# Reading a Nanobody Interface on TusB, One Side Chain at a Time

## The site and the starting design

A single glutamate stands out on this surface. It sits on a strand as the only acidic residue in a patch made mostly of leucine, proline, tyrosine and glutamine, with a lysine, an arginine and a histidine in the loops nearby. A binder here has to cover greasy ground and still answer one negative charge.

The target is TusB, a sulfurtransferase complex subunit from Marinagarivorans algicola; the sequence may be one domain of it. The binder is a nanobody, numbered sequentially along the chain shown.

Target sequence: MTLHIVSQNNPFVLKNCLAVAGPNDALVFINDGVYALATHAALVKRPLTYALAHDITTRGLTLNHLIEPLSYSQFVALSCQYNPVQSWY

Starting binder sequence: QVQLQESGGGLVQPGGSLRLSCTASESISSMLSMGWYRQISGKERELVARITSRSREPDYSDSVKGRFTITRDNTKNTVYLQMNSLKRGDTAVYYCNAALFRSDRFRNIWGQGTQVTVSS

Folding the sequences together gives this model.
Amino acid sequence: MTLHIVSQNNPFVLKNCLAVAGPNDALVFINDGVYALATHAALVKRPLTYALAHDITTRGLTLNHLIEPLSYSQFVALSCQYNPVQSWY
Amino acid sequence: QVQLQESGGGLVQPGGSLRLSCTASESISSMLSMGWYRQISGKERELVARITSRSREPDYSDSVKGRFTITRDNTKNTVYLQMNSLKRGDTAVYYCNAALFRSDRFRNIWGQGTQVTVSS
């Protein structure tokens, strides 16, 4: 089970990530990647899809209520429980 | 280990009602989300209804909106799905899901599923 960390608002990055993400994998959007959640409605319905709270707040975004924001400590805990961890930047 | 126990599935005629229950074996106070997904035979698991820690207003799939109601009883660590006006297209295995942090660990828990069959 893989944790996918999406850190850019880049349609090719997101497309490649989604092409390999399995049904039991988790997605976390960080940095400018959090903008992708506003433009891809299907991501909201995918289970195990999260965003780093800091990156949402500092960008003044309104996160869809179905996406749970994570604290830094929660993000670290999640990343320690998945193997492998794949970064998409 | 947190476990989820579903109950309340069964056979019902079109237009009928069922109430599903999902009870967690431990407190769910750190819940990120709880809800119901279903798997129609030959299809991927899809969202039916979900509640999150951020919102008291549930999310429903369009196909069940107005017919199904999800509620939560925190004192019993239980989530309910009231299913009214059932249609043959609602026939599926219904899974309870919870995602939460407990004792510094992320947990994504699925129940074993309960069959709902809508048939005349």
């Amino acid at each position: 089970m893989t944790l996918h960390i999406v850190s850019q608002n880049n349609p090719f990055v997101l497309k490649n990530c989604l092409a390999v993400a399995g049904p039991n994998d988790a997605l976390v959007f960080i940095n400018d990647g959090v903008y992708a959640l506003a433009t891809h409605a299907a991501l909201v319905k995918r289970p195990l899809t999260y965003a780093l709270a800091h990156d949402i707040t500092t960008r003044g975004l309104t996160l869809n209520h179905l996406i749970e924001p994570l604290s830094y400590s929660q993000f670290v805990a999640l990343s320690c429980q998945y193997n492998p961890v794949q970064s998409w930047y | 280990q947190v476990q989820l126990q579903e109950s309340g599935g069964g056979l019902v005629q079109p237009g009928g009602s069922l109430r599903l229950s999902c009870t967690a074996s431990e407190s769910i106070s750190s819940m990120l989300s709880m809800g119901w997904y279903r798997q129609i035979s030959g299809k991927e698991r899809e969202l039916v209804a979900r509640i999150t820690s951020r919102s008291r207003e549930p999310d429903y799939s369009d196909s069940v909106k107005g017919r199904f109601t999800i509620t939560r009883d925190n004192t019993k660590n239980t989530v309910y799905l009231q299913m009214n006006s059932l249609k043959r297209g609602d026939t599926a295995v219904y899974y309870c899901n919870a995602a939460l942090f407990r004792s510094d660990r992320f947990r994504n828990i699925w129940g074993q599923g309960t069959q709902v069959t809508v048939s005349s």

The glutamate is E68 of the target. In the starting design, binder L32 (CDR1) lies against it, and S53 and R54 (CDR2) reach it too. Binder F106 (CDR3) sits among target L48, Y50, L78 and Y82. Each substitution below is made on the reference, meaning the best design so far. Everything here is computed: a structure prediction model supplies the poses, and its interface score, not a laboratory assay, sorts the variants.

## The CDR2 edge and the E68 strand

The first substitution is D59L, in CDR2. In the reference, the binder's D59 forms a salt bridge with target K45 and rests against L66. The D59L mutation is predicted to compromise affinity for the target. The model gives no trustworthy placement for L59, so its new contacts cannot be read. A likely reason is charge: leucine can touch L66 but cannot pair with a lysine. The reference keeps D59.

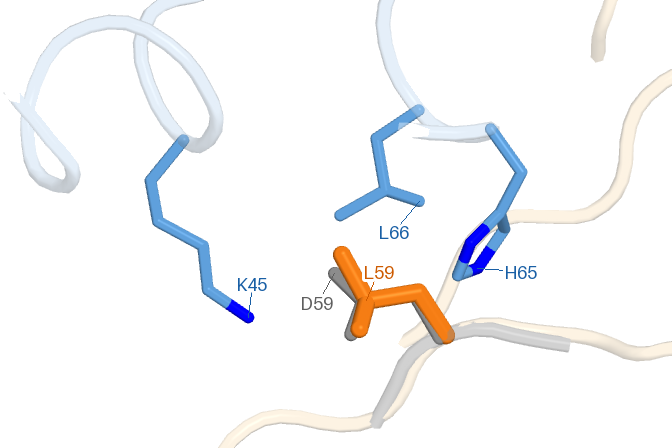
Close-up of D59L laid onto the earlier design's pose, with the old side chain in gray, the new one in orange and target K45, H65 and L66 in blue. Each close-up shows one of several predicted models, with close polar atoms joined by dashes; the text counts only contacts that most of the models share.

Next comes A99Y, in CDR3. A99 is small and only grazes target Y50, so there may be room for something larger. The effect of A99Y on target engagement, as modelled, is a reduction relative to the reference. The pose is again too uncertain to list contacts for Y99. Perhaps the bulky aromatic ring is more than this spot accommodates. A99 stays.

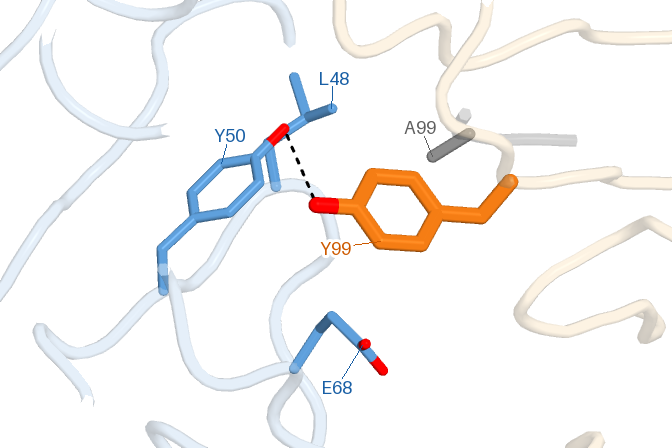
Close-up of A99Y, with target L48, Y50 and E68 drawn.

The same position now receives a mid-sized aliphatic side chain, A99L. The old residue is the same alanine, grazing Y50. For the A99L variant, predicted binding to the target probably improves. L99 now lies against E68, presumably using the carbon part of that side chain, since leucine has no polar group to offer. The likely gain is added greasy surface without the bulk of a ring. L99 is carried forward into the reference.

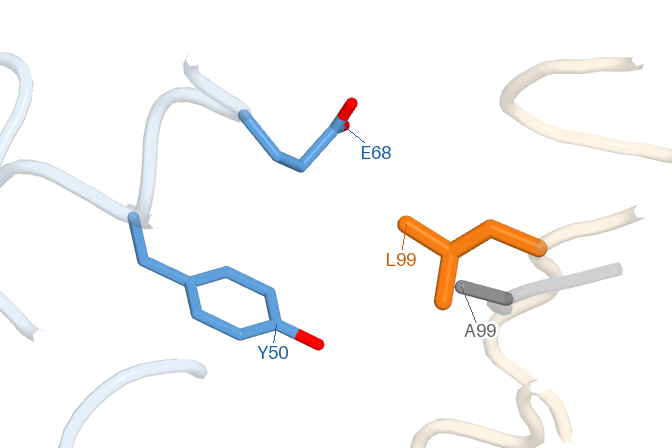
Close-up of A99L, with target Y50 and E68 drawn.

L32W moves to CDR1, where the binder's L32 also rests against E68. Tryptophan is much larger and brings an aromatic ring system. What the L32W variant does to predicted binding, relative to the reference, is reduce it, and by a large margin. No reliable contacts can be given for W32. Size is the simplest suspect, because both side chains are largely nonpolar. L32 stays.

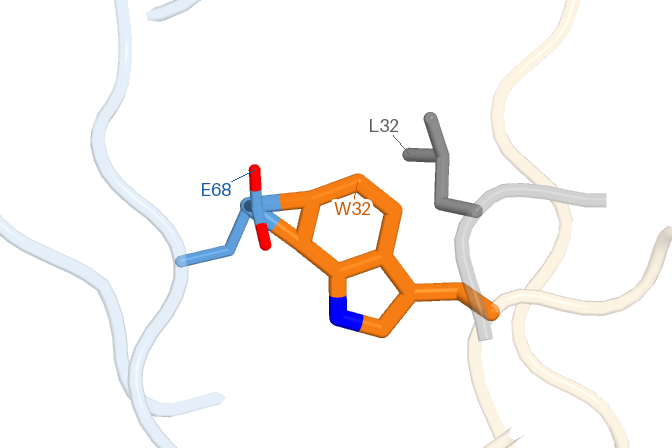
Close-up of L32W, with target E68 drawn.

## The helix and its neighboring strand

R105N is in CDR3, at the part of the loop facing a target helix. The binder's R105 lies along target Q81. The R105N mutation is predicted to compromise affinity for the target severely. The model does not settle on a dependable position for N105. Asparagine is shorter and uncharged, so lost reach is a plausible cause, though one substitution cannot separate length from charge. R105 stays.

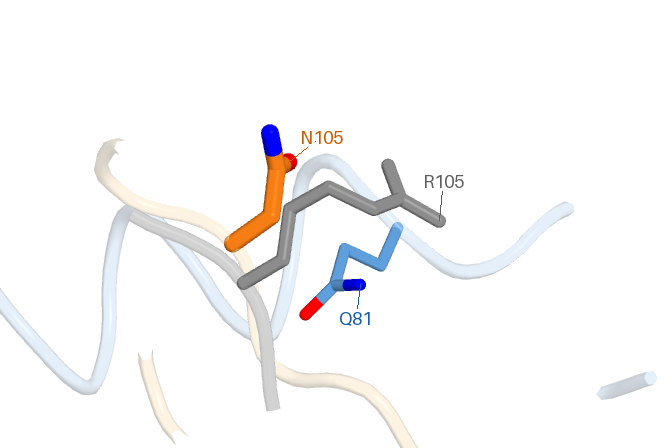
Close-up of R105N, with target Q81 drawn.

One residue earlier is D104E, which lengthens the side chain and keeps its negative charge. D104 makes only slight contact with target A77 and Q81. The effect of D104E on target engagement is computed to be comparable to the reference. E104 still brushes A77 but no longer Q81. Little contact is at stake, and the charge is the same, which fits a small effect. D104 stays.

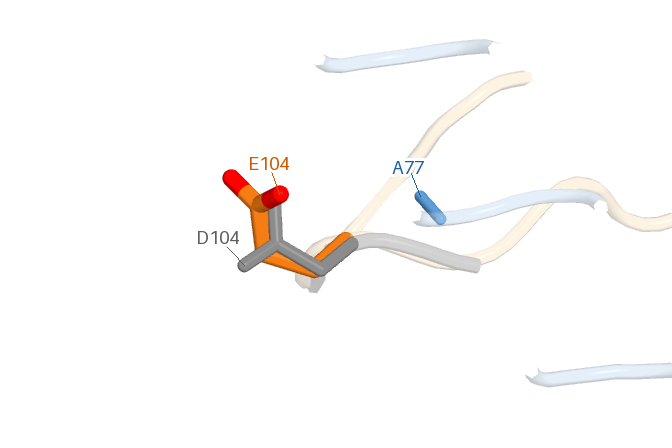
Close-up of D104E, with target A77 drawn.

L99F returns to the position beside E68, exchanging the reference's leucine for a ring that is nonpolar throughout. For the L99F variant, predicted binding to the target probably deteriorates, and steeply. No confident contacts are available for F99. Since Y99 also fares poorly in prediction, aromatic bulk is a reasonable shared explanation. L99 stays.

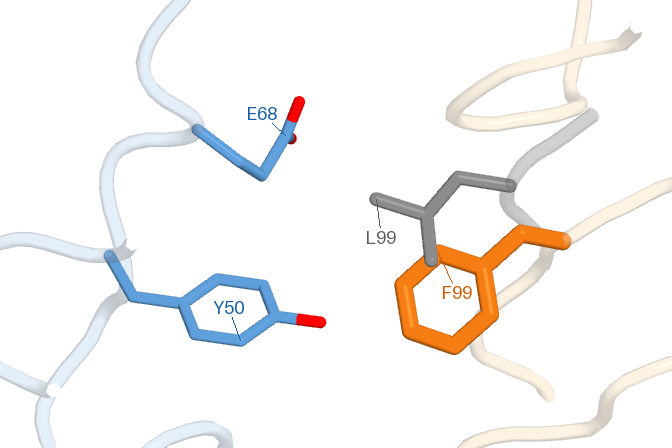
Close-up of L99F, with target Y50 and E68 drawn.

F106R tests the CDR3 phenylalanine, which in the current reference sits among target Y50, L70, Q74 and L78 while its backbone hydrogen-bonds to Q81. What the F106R variant does to predicted binding, relative to the reference, is reduce it drastically. The placement of R106 is too uncertain to interpret. Arginine has length but no aromatic ring, and its charge suits leucine neighbors badly. F106 stays.

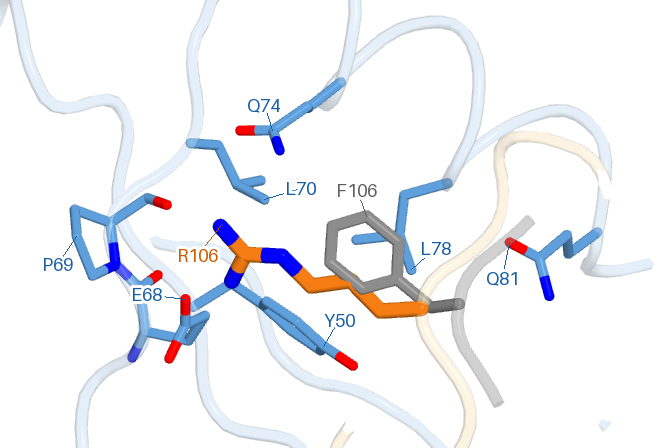
Close-up of F106R laid onto the earlier design's pose, with target Y50, E68, P69, L70, Q74, L78 and Q81 drawn.

D104N returns to the loop position near the helix. It keeps the size of D104, with its light contact to A77 and Q81, but removes the negative charge. The D104N mutation is predicted to boost affinity for the target. Yet N104 merely skims A77, so the contacts do not explain the gain. Comparison with E104 offers a clue: keeping the charge changes little, while neutralizing it helps, so the charge itself may be a mild burden. N104 joins L99 in the reference.

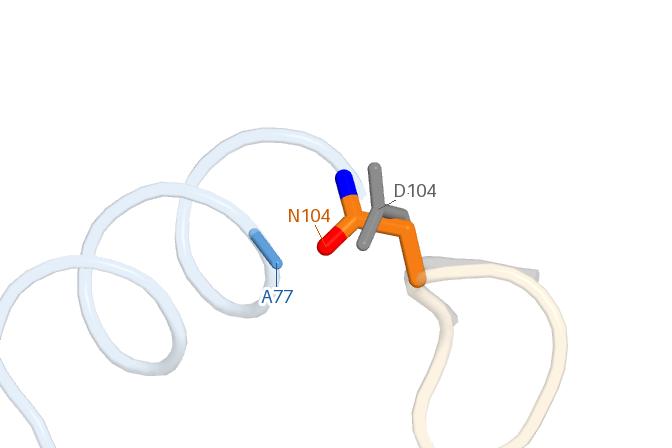
Close-up of D104N, with target A77 drawn.

F106S removes nearly all the side chain from the same phenylalanine pocket formed by Y50, L70, Q74 and L78. The effect of F106S on target engagement is modelled as a large reduction relative to the reference. S106 has no trustworthy pose. Serine is small and polar, so it cannot replace the phenylalanine's nonpolar surface. F106 stays.

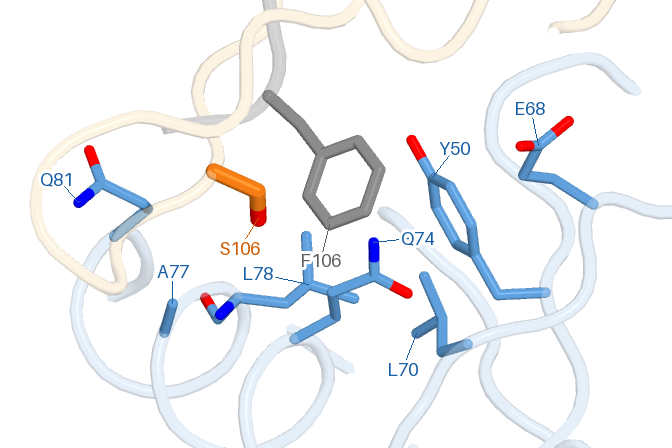
Close-up of F106S, with target Y50, E68, L70, Q74, A77, L78 and Q81 drawn.

## The loop at L48

N108I is near the end of CDR3, where the binder's polar N108 rests against target L48. Isoleucine might seem the more natural partner for a leucine. For the N108I variant, predicted binding to the target probably deteriorates. I108 still touches L48, so the contacts do not account for the loss. One possibility is that this spot prefers a polar side chain for reasons the contact list misses. N108 stays.

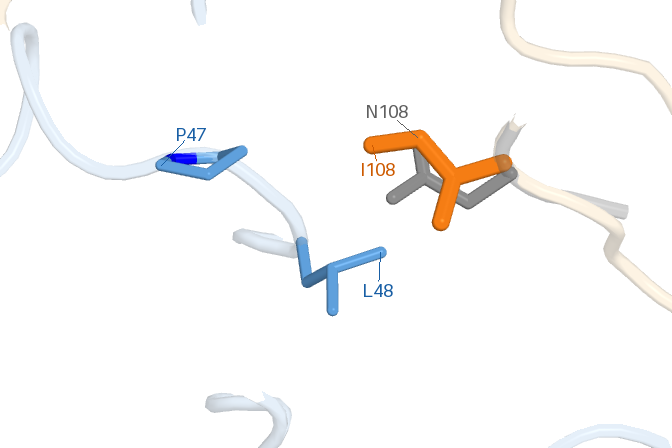
Close-up of N108I, with target P47 and L48 drawn.

N97F lies at the start of CDR3. N97 has no lasting contact with the target, so there is nothing to lose there, but a large ring must find a place. What the N97F variant does to predicted binding, relative to the reference, is improve it. F97 settles against P47 and L48, where an aromatic side chain can plausibly bury greasy surface. F97 is carried forward with L99 and N104.

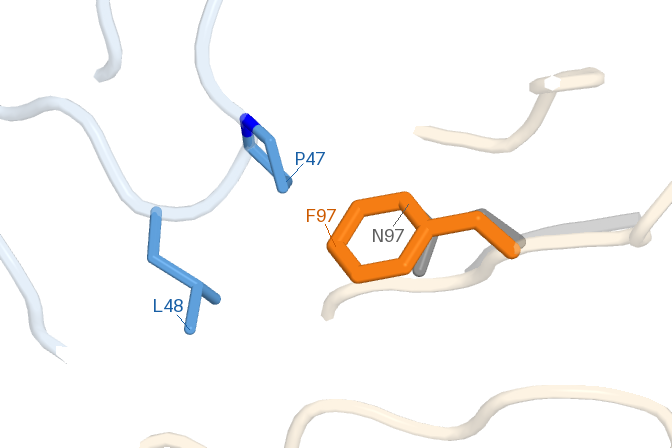
Close-up of N97F, with target P47 and L48 drawn.

N108I is now repeated in the new reference, so F97 is present as a neighbor on the same loop. N108 again touches L48. The N108I mutation is predicted to compromise affinity for the target, this time heavily. I108 keeps the L48 contact and R50 gains a hydrogen bond to the backbone of H65, but F97 loses both P47 and L48. Isoleucine's bulk may disturb the phenylalanine's placement. N108 stays.

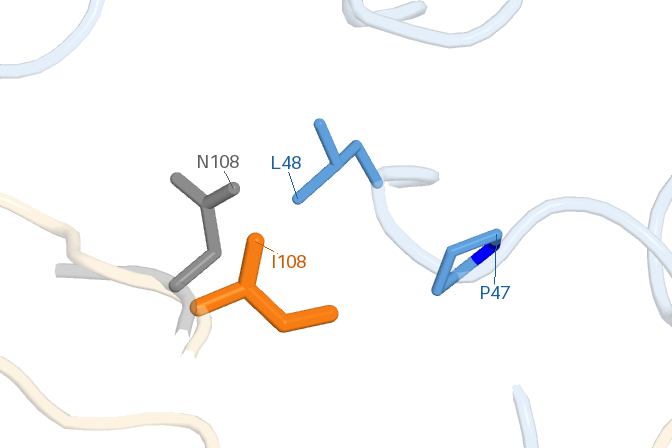
Close-up of N108I in the design carrying F97, with target P47 and L48 drawn.

## Back across the helix and the E68 strand

F106M is a gentler question at the phenylalanine beside Y50, L70, Q74 and L78: is a flexible, nonpolar side chain enough? The effect of F106M on target engagement is a large predicted reduction relative to the reference. M106 keeps L78 and the backbone hydrogen bond to Q81 but loses the other neighbors, and R54 loses its bond to the I67 backbone. Methionine is greasy but not aromatic, so the ring appears to matter. F106 stays.

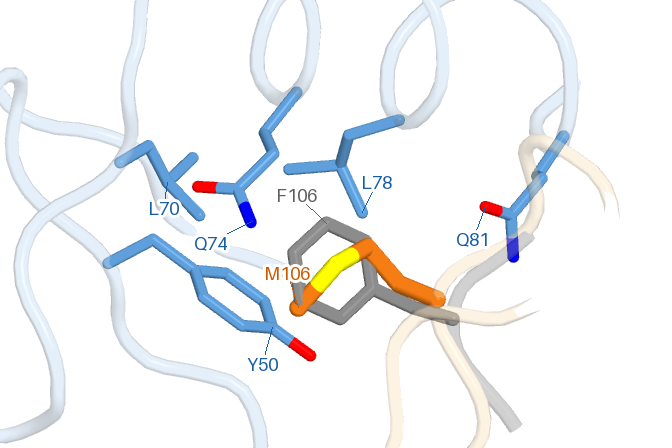
Close-up of F106M, with target Y50, L70, Q74, L78 and Q81 drawn.

F101E replaces another CDR3 phenylalanine, one that lies against target Q74 and A77 on the helix. The new side chain is acidic. For the F101E variant, predicted binding to the target probably persists unchanged. E101 only brushes Q74. Elsewhere, R50 switches its hydrogen bond from the L66 backbone to that of P47, T52 touches H65, and N104 hydrogen-bonds to S73. These new contacts may offset the lost ring. F101 stays.

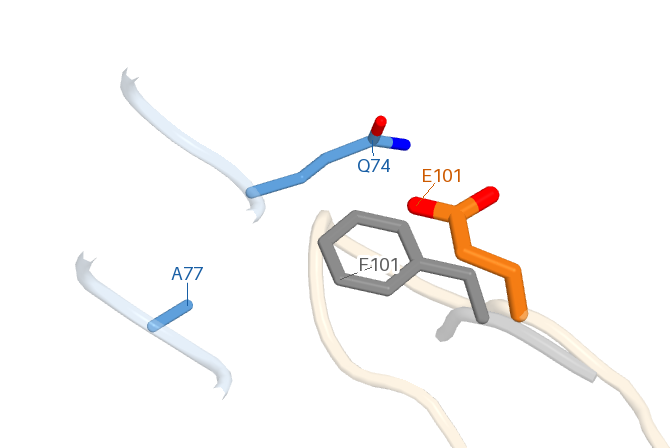
Close-up of F101E, with target Q74 and A77 drawn.

L99I rearranges the same number of carbons at the position beside E68. What the L99I variant does to predicted binding, relative to the reference, is reduce it. I99 touches L48 instead of E68, and R54 loses both its salt bridge with E68 and its hydrogen bond to the I67 backbone. Size and greasiness are nearly equal, so side-chain shape is the likely difference. L99 stays.

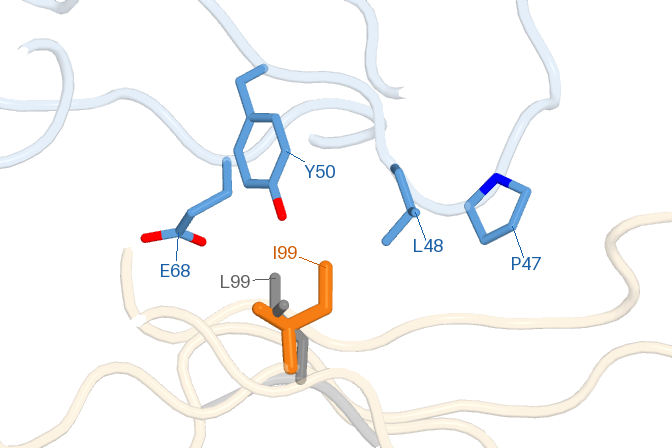
Close-up of L99I, with target P47, L48, Y50 and E68 drawn.

R54N addresses the CDR2 arginine that forms a salt bridge with E68, hydrogen-bonds to the backbone of H65 and I67, and lies against P69. The R54N mutation is predicted to compromise affinity for the target greatly. N54 makes no stable contact. R50 picks up a salt bridge with E68 and a bond to the H65 backbone, but loses its bond to the L66 backbone, while L32 leaves E68. Asparagine is too short and uncharged to do arginine's work, and R50 apparently does not make up the difference. R54 stays.

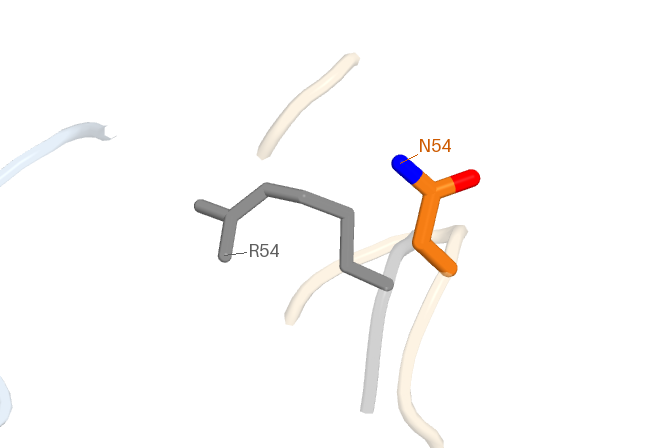
Close-up of R54N with the old binder laid onto the new pose, where no target residue is close enough to be drawn.

## The final design

The best design carries A99L, D104N and N97F together, and it is predicted to bind far better than the starting design. Confidence in its modelled interface is moderate.

Final binder sequence: QVQLQESGGGLVQPGGSLRLSCTASESISSMLSMGWYRQISGKERELVARITSRSREPDYSDSVKGRFTITRDNTKNTVYLQMNSLKRGDTAVYYCFALLFRSNRFRNIWGQGTQVTVSS

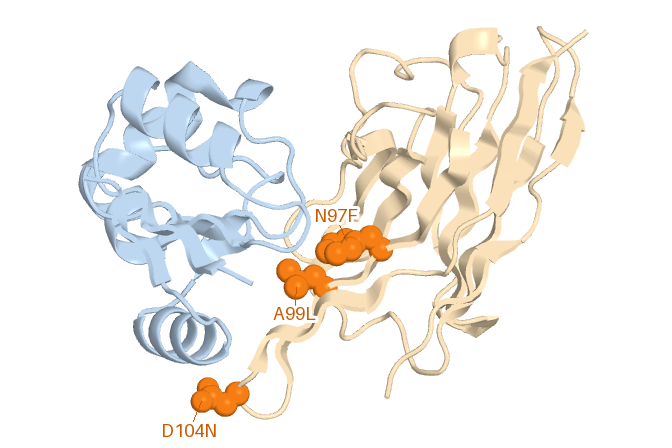
The whole final complex, with the target in pale blue, the binder in pale orange and the side chains that differ from the start as orange spheres.

## What this target wants from a binder

The predictions favor a binder that answers E68 with charge and covers the surrounding surface with well-sized nonpolar side chains. At 54, keep arginine: it pairs with E68 and also reaches backbone on the neighboring stretch. At 32, leucine is favored over tryptophan.

At 106, the predictions favor phenylalanine over arginine, serine and methionine, so neither length nor greasiness alone seems enough. At 99, leucine is favored over alanine, isoleucine and both aromatics tried; avoid rings there. At 97, an aromatic ring suits P47 and L48. At 108, keep asparagine, since isoleucine does worse with or without F97 nearby.

Around the helix, keep R105 alongside Q81, and prefer a neutral asparagine at 104 to an acid, though the contacts leave that benefit unexplained. Position 101 looks more forgiving, with the caution that glutamate's arrival coincides with new contacts elsewhere. At 59, aspartate is favored over leucine; its partner is K45 in the starting model and H65 in the final one, so the acidic group seems useful even as the details shift.

The broader lesson is that matching greasy with greasy is not sufficient. Size, shape and charge each have to suit the particular spot, and whether any of these designs truly binds remains unknown.